Side-chain replacements in a minibinder against a Pseudomonas DUF3168 protein

The target is a DUF3168 domain-containing protein from Pseudomonas. The site spans two helices and nearby loops, where alanine, leucine and valine side chains lie among charged glutamates and arginines.

Target sequence: MIETHIAARLGALAGGHVYPEIAPPDAPVPRITWLGVGVATGWVLSGWDGSQDATLQVDAWAGNKLLALELANAVFEVMTRPGPGFTVGQAQRLPDDYESDTRLFRVSWEFMLQP

Starting minibinder, 82 residues: SFLSKEERERIFREIREYIAELEGFEPGDLRFLRVLAKAAIALLDLQDAENLTPQEKEDLQAYRAKTIEVIQKYYAEVEAQN

Predicted structure:
Amino acid sequence: MIETHIAARLGALAGGHVYPEIAPPDAPVPRITWLGVGVATGWVLSGWDGSQDATLQVDAWAGNKLLALELANAVFEVMTRPGPGFTVGQAQRLPDDYESDTRLFRVSWEFMLQP
Amino acid sequence: SFLSKEERERIFREIREYIAELEGFEPGDLRFLRVLAKAAIALLDLQDAENLTPQEKEDLQAYRAKTIEVIQKYYAEVEAQN
């Protein structure tokens, strides 16, 4: 139920405009989308430990680059905060993007989630 | 997690103060988002607590809803200026 915990962490950001994977075409901006991008098996020096890690991409979308950057900073703060459901073992920025069709800036984090 | 009564009272007070601060920012003031992050974290600290009273749970949901409302108003005002 890692998805429930992801939604809970992000839920107050962006005025509640937080969507798994794909936002509706008319969703307000700024908004947040999040997507699982893989599952990794955990290993320790003594061998496989049976845990499952997940890699999560979280995108902050806004019509203004500085607003997207500041929203992404808030995403980092709530995701890396200790809490139930998972811990973040690693976080890195993905390349920024601009979607010319929608005129939206995207600022993204990739988080390694450890259940 | 379990929070003492004093800790719960302090965090609720902080949330009220953050909401008041958020209401005071002019559209386009990016400091809004920094205070927003603090408010979101404080809300999560209470949401994660296992020992809230029923009244505290109700208050938490009201403050969360108010925070979202203030954020939505700010963003609407920012978009109207663009």

However plausible, the structures and binding effects described here are computed predictions, not measurements. The binder meets the target through its second and third helices. Each mutant carries replacements in the binder and is compared with the baseline, the best design so far, which changes only when a mutant beats it.

Q: Ile41, in binder helix 2, rests against target Glu77 and Arg81. Does I41W make the binder stickier?

A: No, it is predicted to be far less sticky. Trp41 hydrogen-bonds to the backbone of target Glu77 and contacts Val78 and Arg81. These contacts do not explain the loss, though the large ring may fit awkwardly.

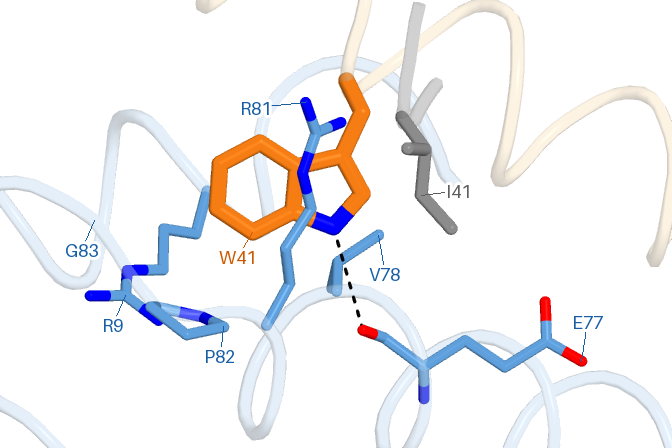
I41W with target Glu77, Val78 and Arg81; the old side chain is gray, the new one orange and target residues blue. Each close-up shows one of several predicted models, with close polar atoms joined by dashes; the description keeps to bonds found in a majority of the models.

Q: Lys73, in binder helix 3, has no lasting target contact. Is K73G affinity-enhancing, affinity-reducing or affinity-neutral?

A: Affinity-neutral, as modelled. Gly73 also makes no lasting contact, so this side chain probably contributes little to the interface.

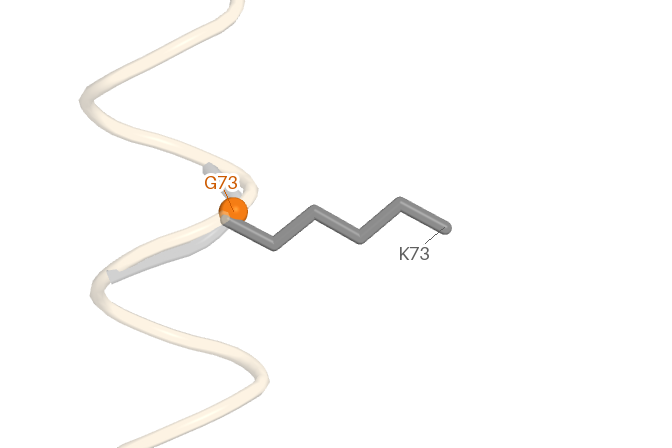
K73G, with no target residue close enough to draw.

Q: In binder helix 2, Arg34 forms a salt bridge with target Glu70. Binder Leu44 lies against target Arg9 and Arg81, its backbone hydrogen-bonding to the latter. Is R34E with L44K deleterious to binding?

A: Yes, it is predicted to be severely deleterious, and no reliable complex emerges. Both replacements bring like charges together, which suggests repulsion, but their effects cannot be separated.

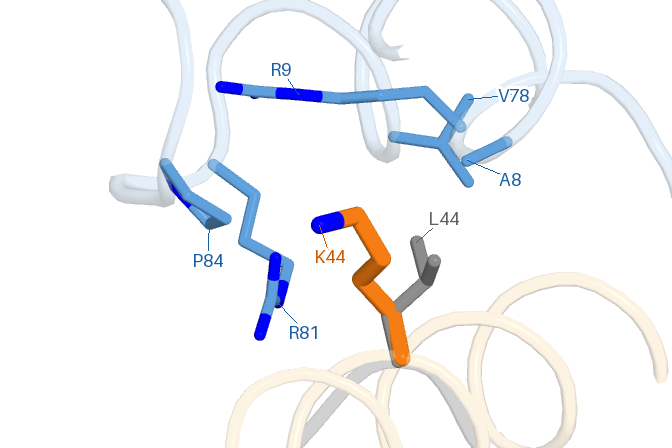
L44K, overlaid on the baseline pose, with target Arg9 and Arg81.

Q: Binder Asp45 forms a salt bridge with target Arg81, while Glu79 in binder helix 3 grazes target Val29. Could you tell me whether D45F with E79K improves affinity?

A: No, predicted affinity drops sharply, and the binder's placement becomes uncertain. Phenylalanine cannot keep the salt bridge, a plausible cause, although E79K may contribute.

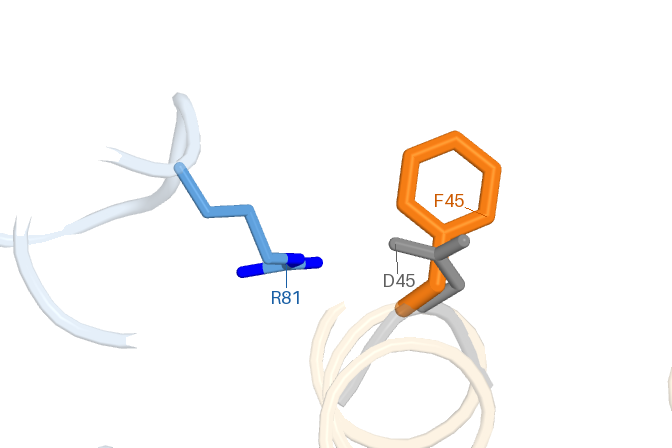
D45F, overlaid on the baseline pose, with target Arg81.

Q: Binder Ile41 offers a nonpolar surface to target Glu77 and Arg81. Does I41E make the binder stickier?

A: No, far less sticky in the prediction, with no dependable binding arrangement. Glutamate might have paired with target Arg81, but repulsion from Glu77 and lost nonpolar packing probably outweigh that.

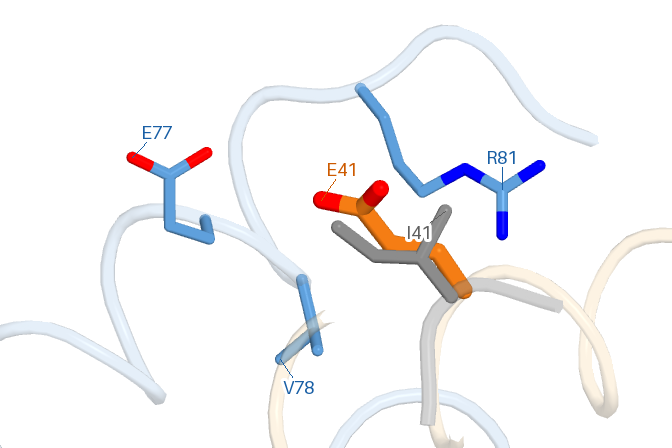
I41E with target Glu77, Val78 and Arg81.

Q: Binder Leu44 touches target Arg9 and Arg81. How would you categorise the effect of L44F on affinity?

A: Affinity-reducing, by prediction. Phe44 contacts target Arg9, Gly83 and Pro84 but leaves Arg81. Binder Ile41 gains target Val78 and binder Tyr75 hydrogen-bonds to the target's Leu13 backbone, yet binder Arg34 and Asp48 lose their salt bridges. The ring seems to shift the interface.

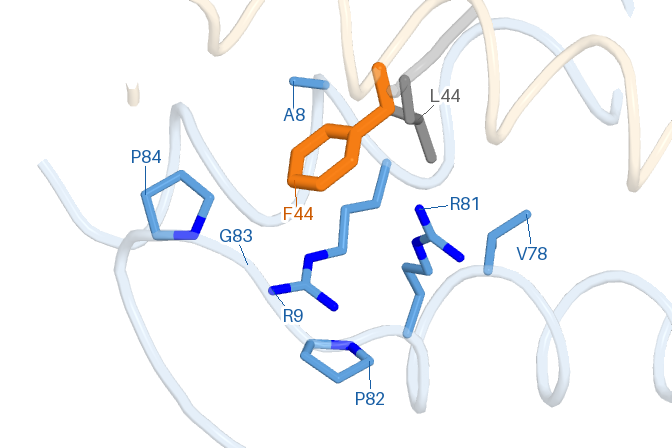
L44F with target Arg9, Arg81, Gly83 and Pro84.

Q: Asp48, in binder helix 2, forms a salt bridge with target Arg81 and touches Pro84. Is D48V deleterious?

A: Yes, the computed penalty is large. Val48 keeps target Pro84 but cannot pair with Arg81, and binder Leu44 loses both its packing and its hydrogen bond there. Binder Tyr75 gains a bond to the target's Leu13 backbone, apparently too little compensation. The aspartate may hold the arginine in place for its neighbours.

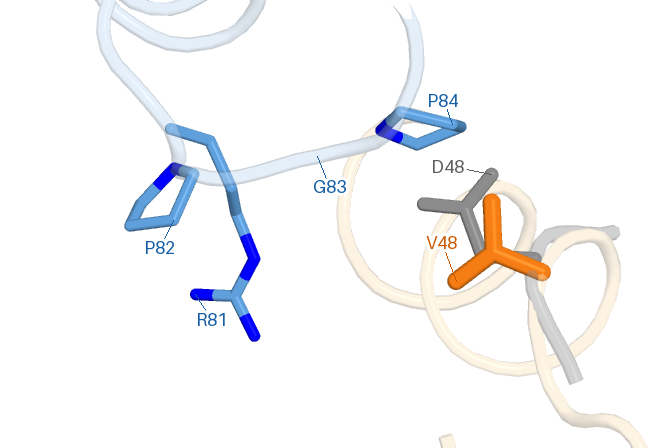
D48V with target Arg81 and Pro84.

Q: D48K reverses the charge of binder Asp48, the partner of target Arg81. Would you say it improves affinity?

A: No, modelled affinity falls steeply, and no trustworthy complex results. Lysine probably repels the arginine; together with the valine mutant, this argues for a negative charge here.

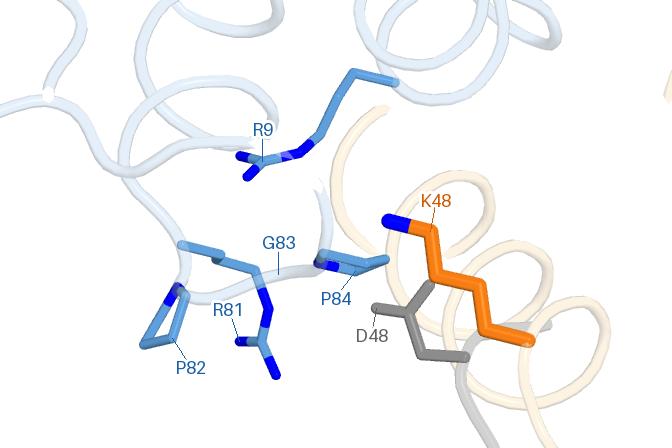
D48K with target Arg9, Arg81 and Pro84.

Q: Leu36, in binder helix 2, sits against target Leu13, and binder Glu79 brushes target Val29. Does L36D with E79M make the binder stickier?

A: No, it is expected to be less sticky. Asp36 only skims target Ala12, Leu13 and Ala14, and Met79 stays marginal at target Val29. Putting charge on a nonpolar patch is a likely cost, though neither replacement is tested alone.

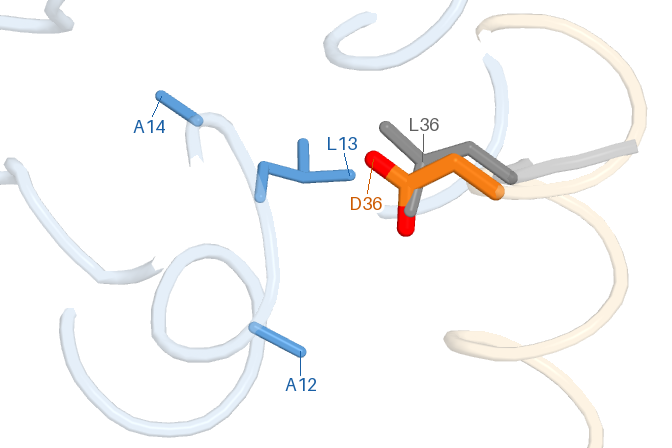
L36D with target Ala12, Leu13 and Ala14.

Q: Ala37, in binder helix 2, touches target Ala74. Does A37M count as affinity-enhancing, affinity-reducing or affinity-neutral?

A: Affinity-enhancing in the prediction, so this mutant becomes the baseline. Met37 reaches target Glu77 as well as Ala74, probably filling space that alanine leaves empty. Binder Ile71 gains target Ala12 and binder Tyr75 bonds to the target's Leu13 backbone, while binder Ile41 loses target Glu77.

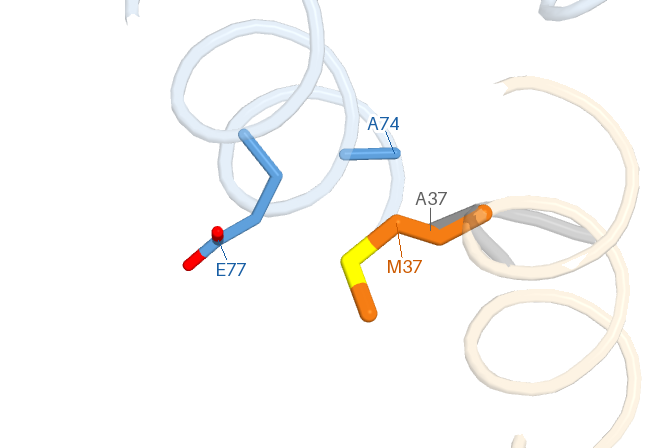
A37M with target Ala74 and Glu77.

Q: Binder Leu44 now nestles among target Arg9, Val78 and Arg81. Is L44W deleterious to binding?

A: Yes, strongly so as modelled, leaving the binder without a well-defined position. As with phenylalanine, the aromatic ring is probably too bulky for this space.

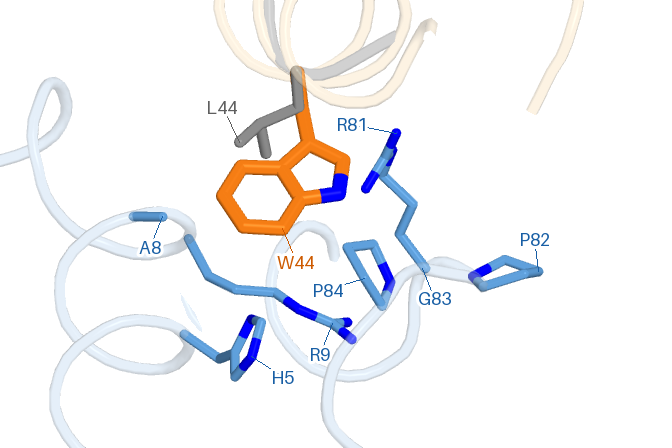
L44W, overlaid on the baseline pose, with target Arg9, Arg81 and Pro84.

Q: In binder helix 2, Leu33 contacts target Leu67 and Glu70, while binder Met37 contacts target Ala74 and Glu77. Could you tell me whether L33I with M37W improves affinity?

A: Yes, predicted affinity improves, and both replacements enter the baseline. Ile33 and Trp37 keep the same partners. Binder Ile41 regains target Glu77, while binder Leu44 and Ile71 lose target Val78 and Ala12, respectively. Tryptophan may cover the small target Ala74 more fully, but neither replacement can be credited alone.

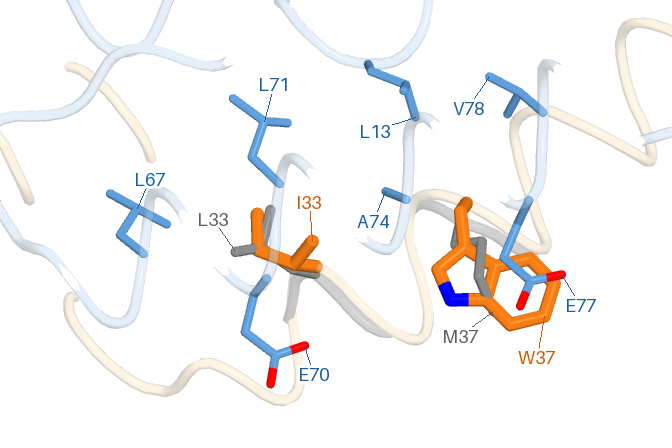
L33I and M37W with target Leu67, Glu70, Ala74 and Glu77.

Q: Tyr75, in binder helix 3, hydrogen-bonds to the target's Leu13 backbone and lies against its Ala14 and Pro30. Does Y75I make the binder stickier?

A: No, it is computed to be much less sticky, with no convincing docked arrangement. Isoleucine lacks both the hydroxyl and the flat ring, and either loss could matter.

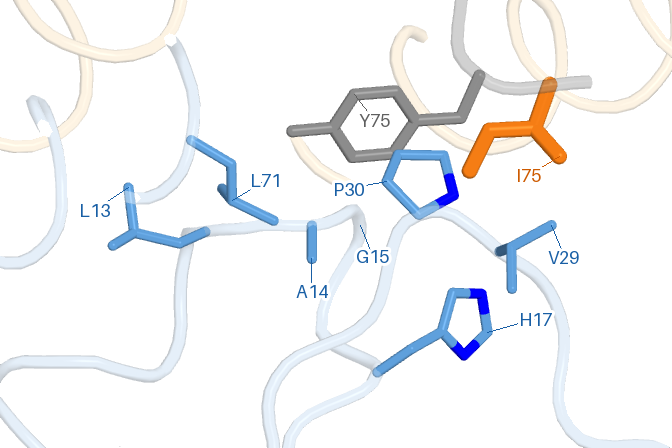
Y75I with target Leu13, Ala14 and Pro30.

Q: Binder Arg34 pairs with target Glu70, and Ala40 in binder helix 2 lightly touches target Ala12, Leu13 and Val78. How would you categorise R34L with A40L?

A: Strongly affinity-reducing, by prediction, and the binding geometry is unresolved. Leucine cannot make the salt bridge at position 34 and may crowd the target at position 40; either or both could be responsible.

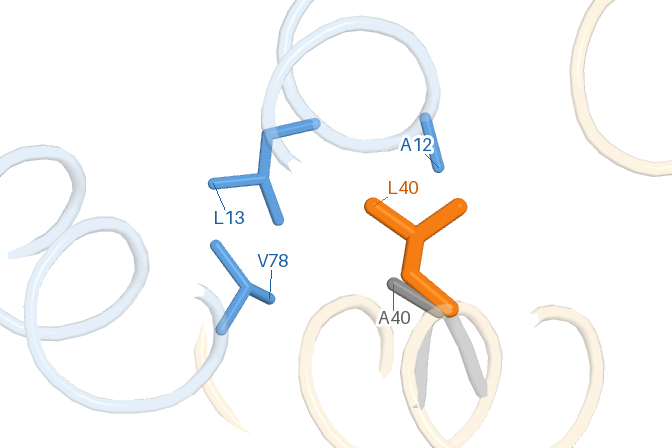
A40L, overlaid on the baseline pose, with target Ala12, Leu13 and Val78.

Q: Binder Leu36 leans on target Leu13. Is L36I deleterious?

A: No, it is predicted to be neutral, and the baseline keeps leucine. Ile36 makes the same contact, suggesting that either nonpolar shape suits this patch.

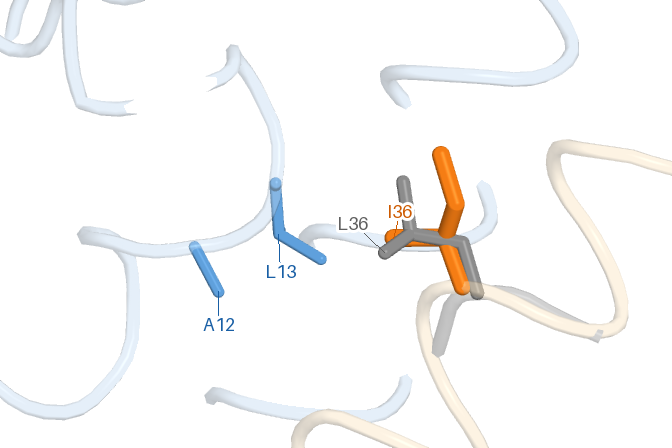
L36I with target Ala12 and Leu13.

Q: Binder Leu44 contacts target Arg9 and Arg81, and Ile68 in binder helix 3 covers target Gly15. Would you say L44F with I68R improves affinity?

A: No, computed affinity drops greatly, and the binder cannot be placed reliably. L44F alone is unfavourable on the starting design, so it probably contributes; the role of Arg68 is not isolated.

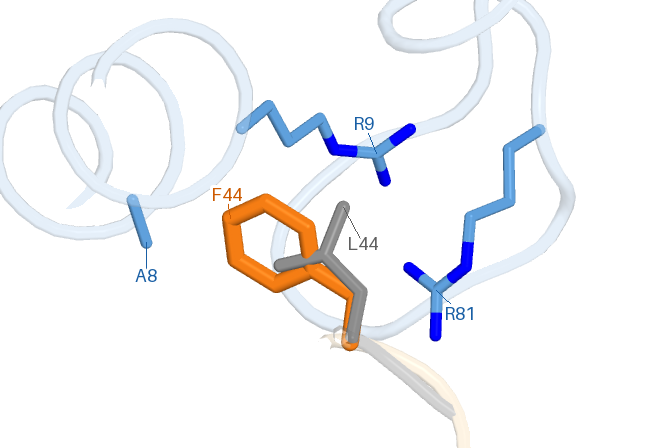
L44F, overlaid on the baseline pose, with target Ala8, Arg9 and Arg81.

Q: Ile71, in binder helix 3, also rests on target Gly15. Does I71T make the binder stickier?

A: Yes, it is modelled as stickier, and I71T joins the baseline. Thr71 still touches target Gly15, so the contacts do not explain the gain. A smaller, more polar side chain may suit the exposed loop backbone.

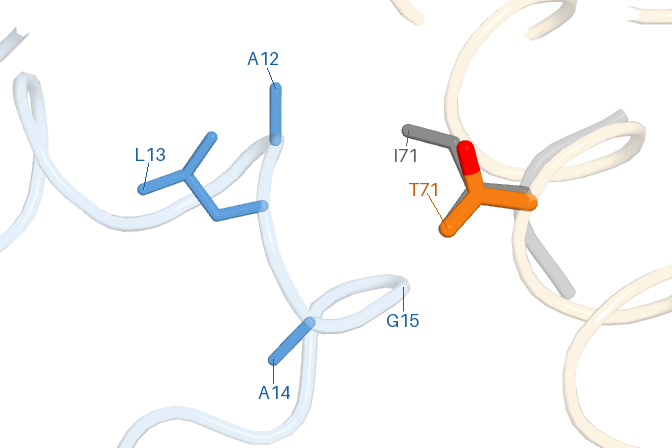
I71T with target Ala12, Ala14 and Gly15.

Q: Arg64, in binder helix 3, just reaches target Ala8, Gly11 and Ala12. Is R64L affinity-enhancing, affinity-reducing or affinity-neutral?

A: Affinity-neutral in the prediction, so it is not kept. Leu64 has no persistent target contact, and binder Ile41 loses target Val78. These contacts appear to matter little.

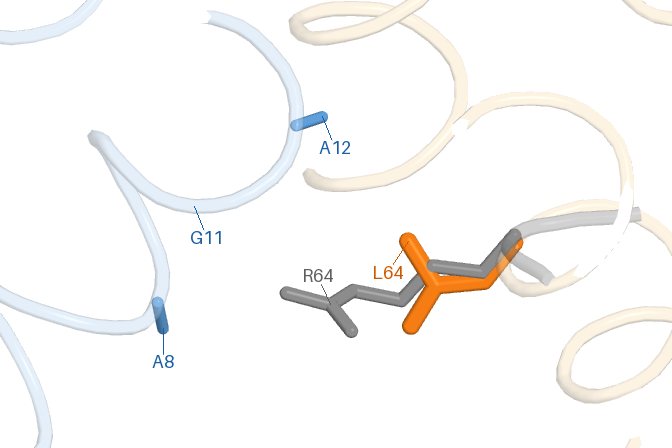
R64L with target Ala8, Gly11 and Ala12.

Q: Binder Ile33 lies against target Leu67 and Glu70. Is I33M deleterious to binding?

A: No, its computed effect is neutral, and isoleucine stays. Met33 keeps both partners and adds target Leu71, but the cost of ordering a flexible side chain may offset that contact.

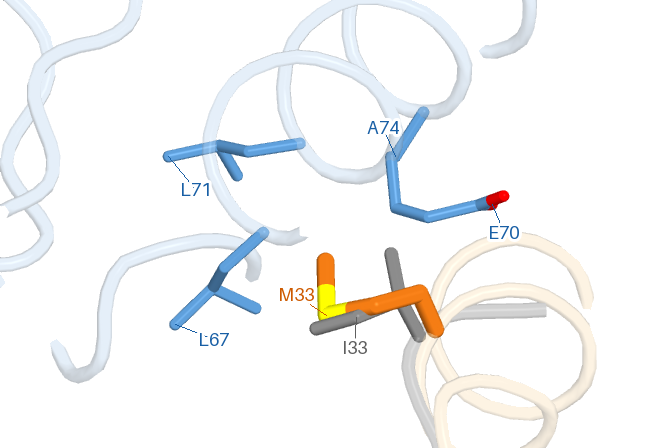
I33M with target Leu67, Glu70 and Leu71.

The best design overall carries L33I, A37W and I71T relative to the start, and its predicted binding is far better, with a confidently modelled interface.

Final sequence: SFLSKEERERIFREIREYIAELEGFEPGDLRFIRVLWKAAIALLDLQDAENLTPQEKEDLQAYRAKTIEVTQKYYAEVEAQN

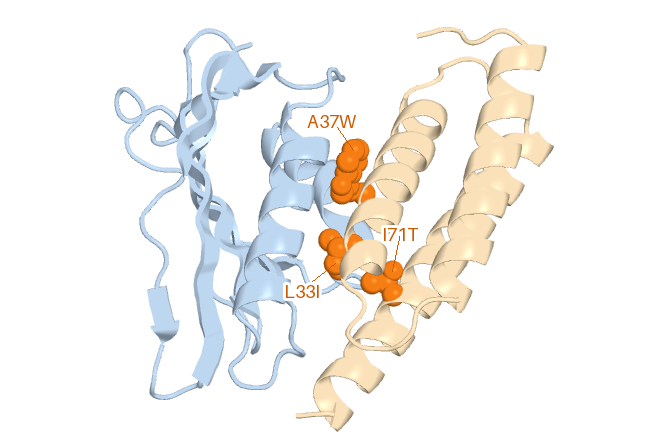
The final complex, with the target pale blue, the binder pale orange and the side chains of L33I, A37W and I71T as orange spheres.

The predictions favor a binder whose helix 2 complements the target's charges: Asp45 and Asp48 beside target Arg81, and binder Arg34 opposite target Glu70. The evidence is clearest for Asp48, since the others change only in double mutants. Along the same helix, they favor nonpolar packing of suitable size: isoleucine at 41, leucine at 44, leucine or isoleucine at 36, and isoleucine or methionine at 33. Position 37 has room for more, with methionine beating alanine and tryptophan present in the best design.

On binder helix 3, the predictions favor Tyr75 against the target's Leu13 backbone, Ala14 and Pro30, and threonine at 71 beside target Gly15, while binder positions 64 and 73 tolerate the replacements tried. They argue against aromatic bulk at 41 or 44, negative charge at 41 and probably 36, and giving up either the aspartate at 48 or the tyrosine at 75.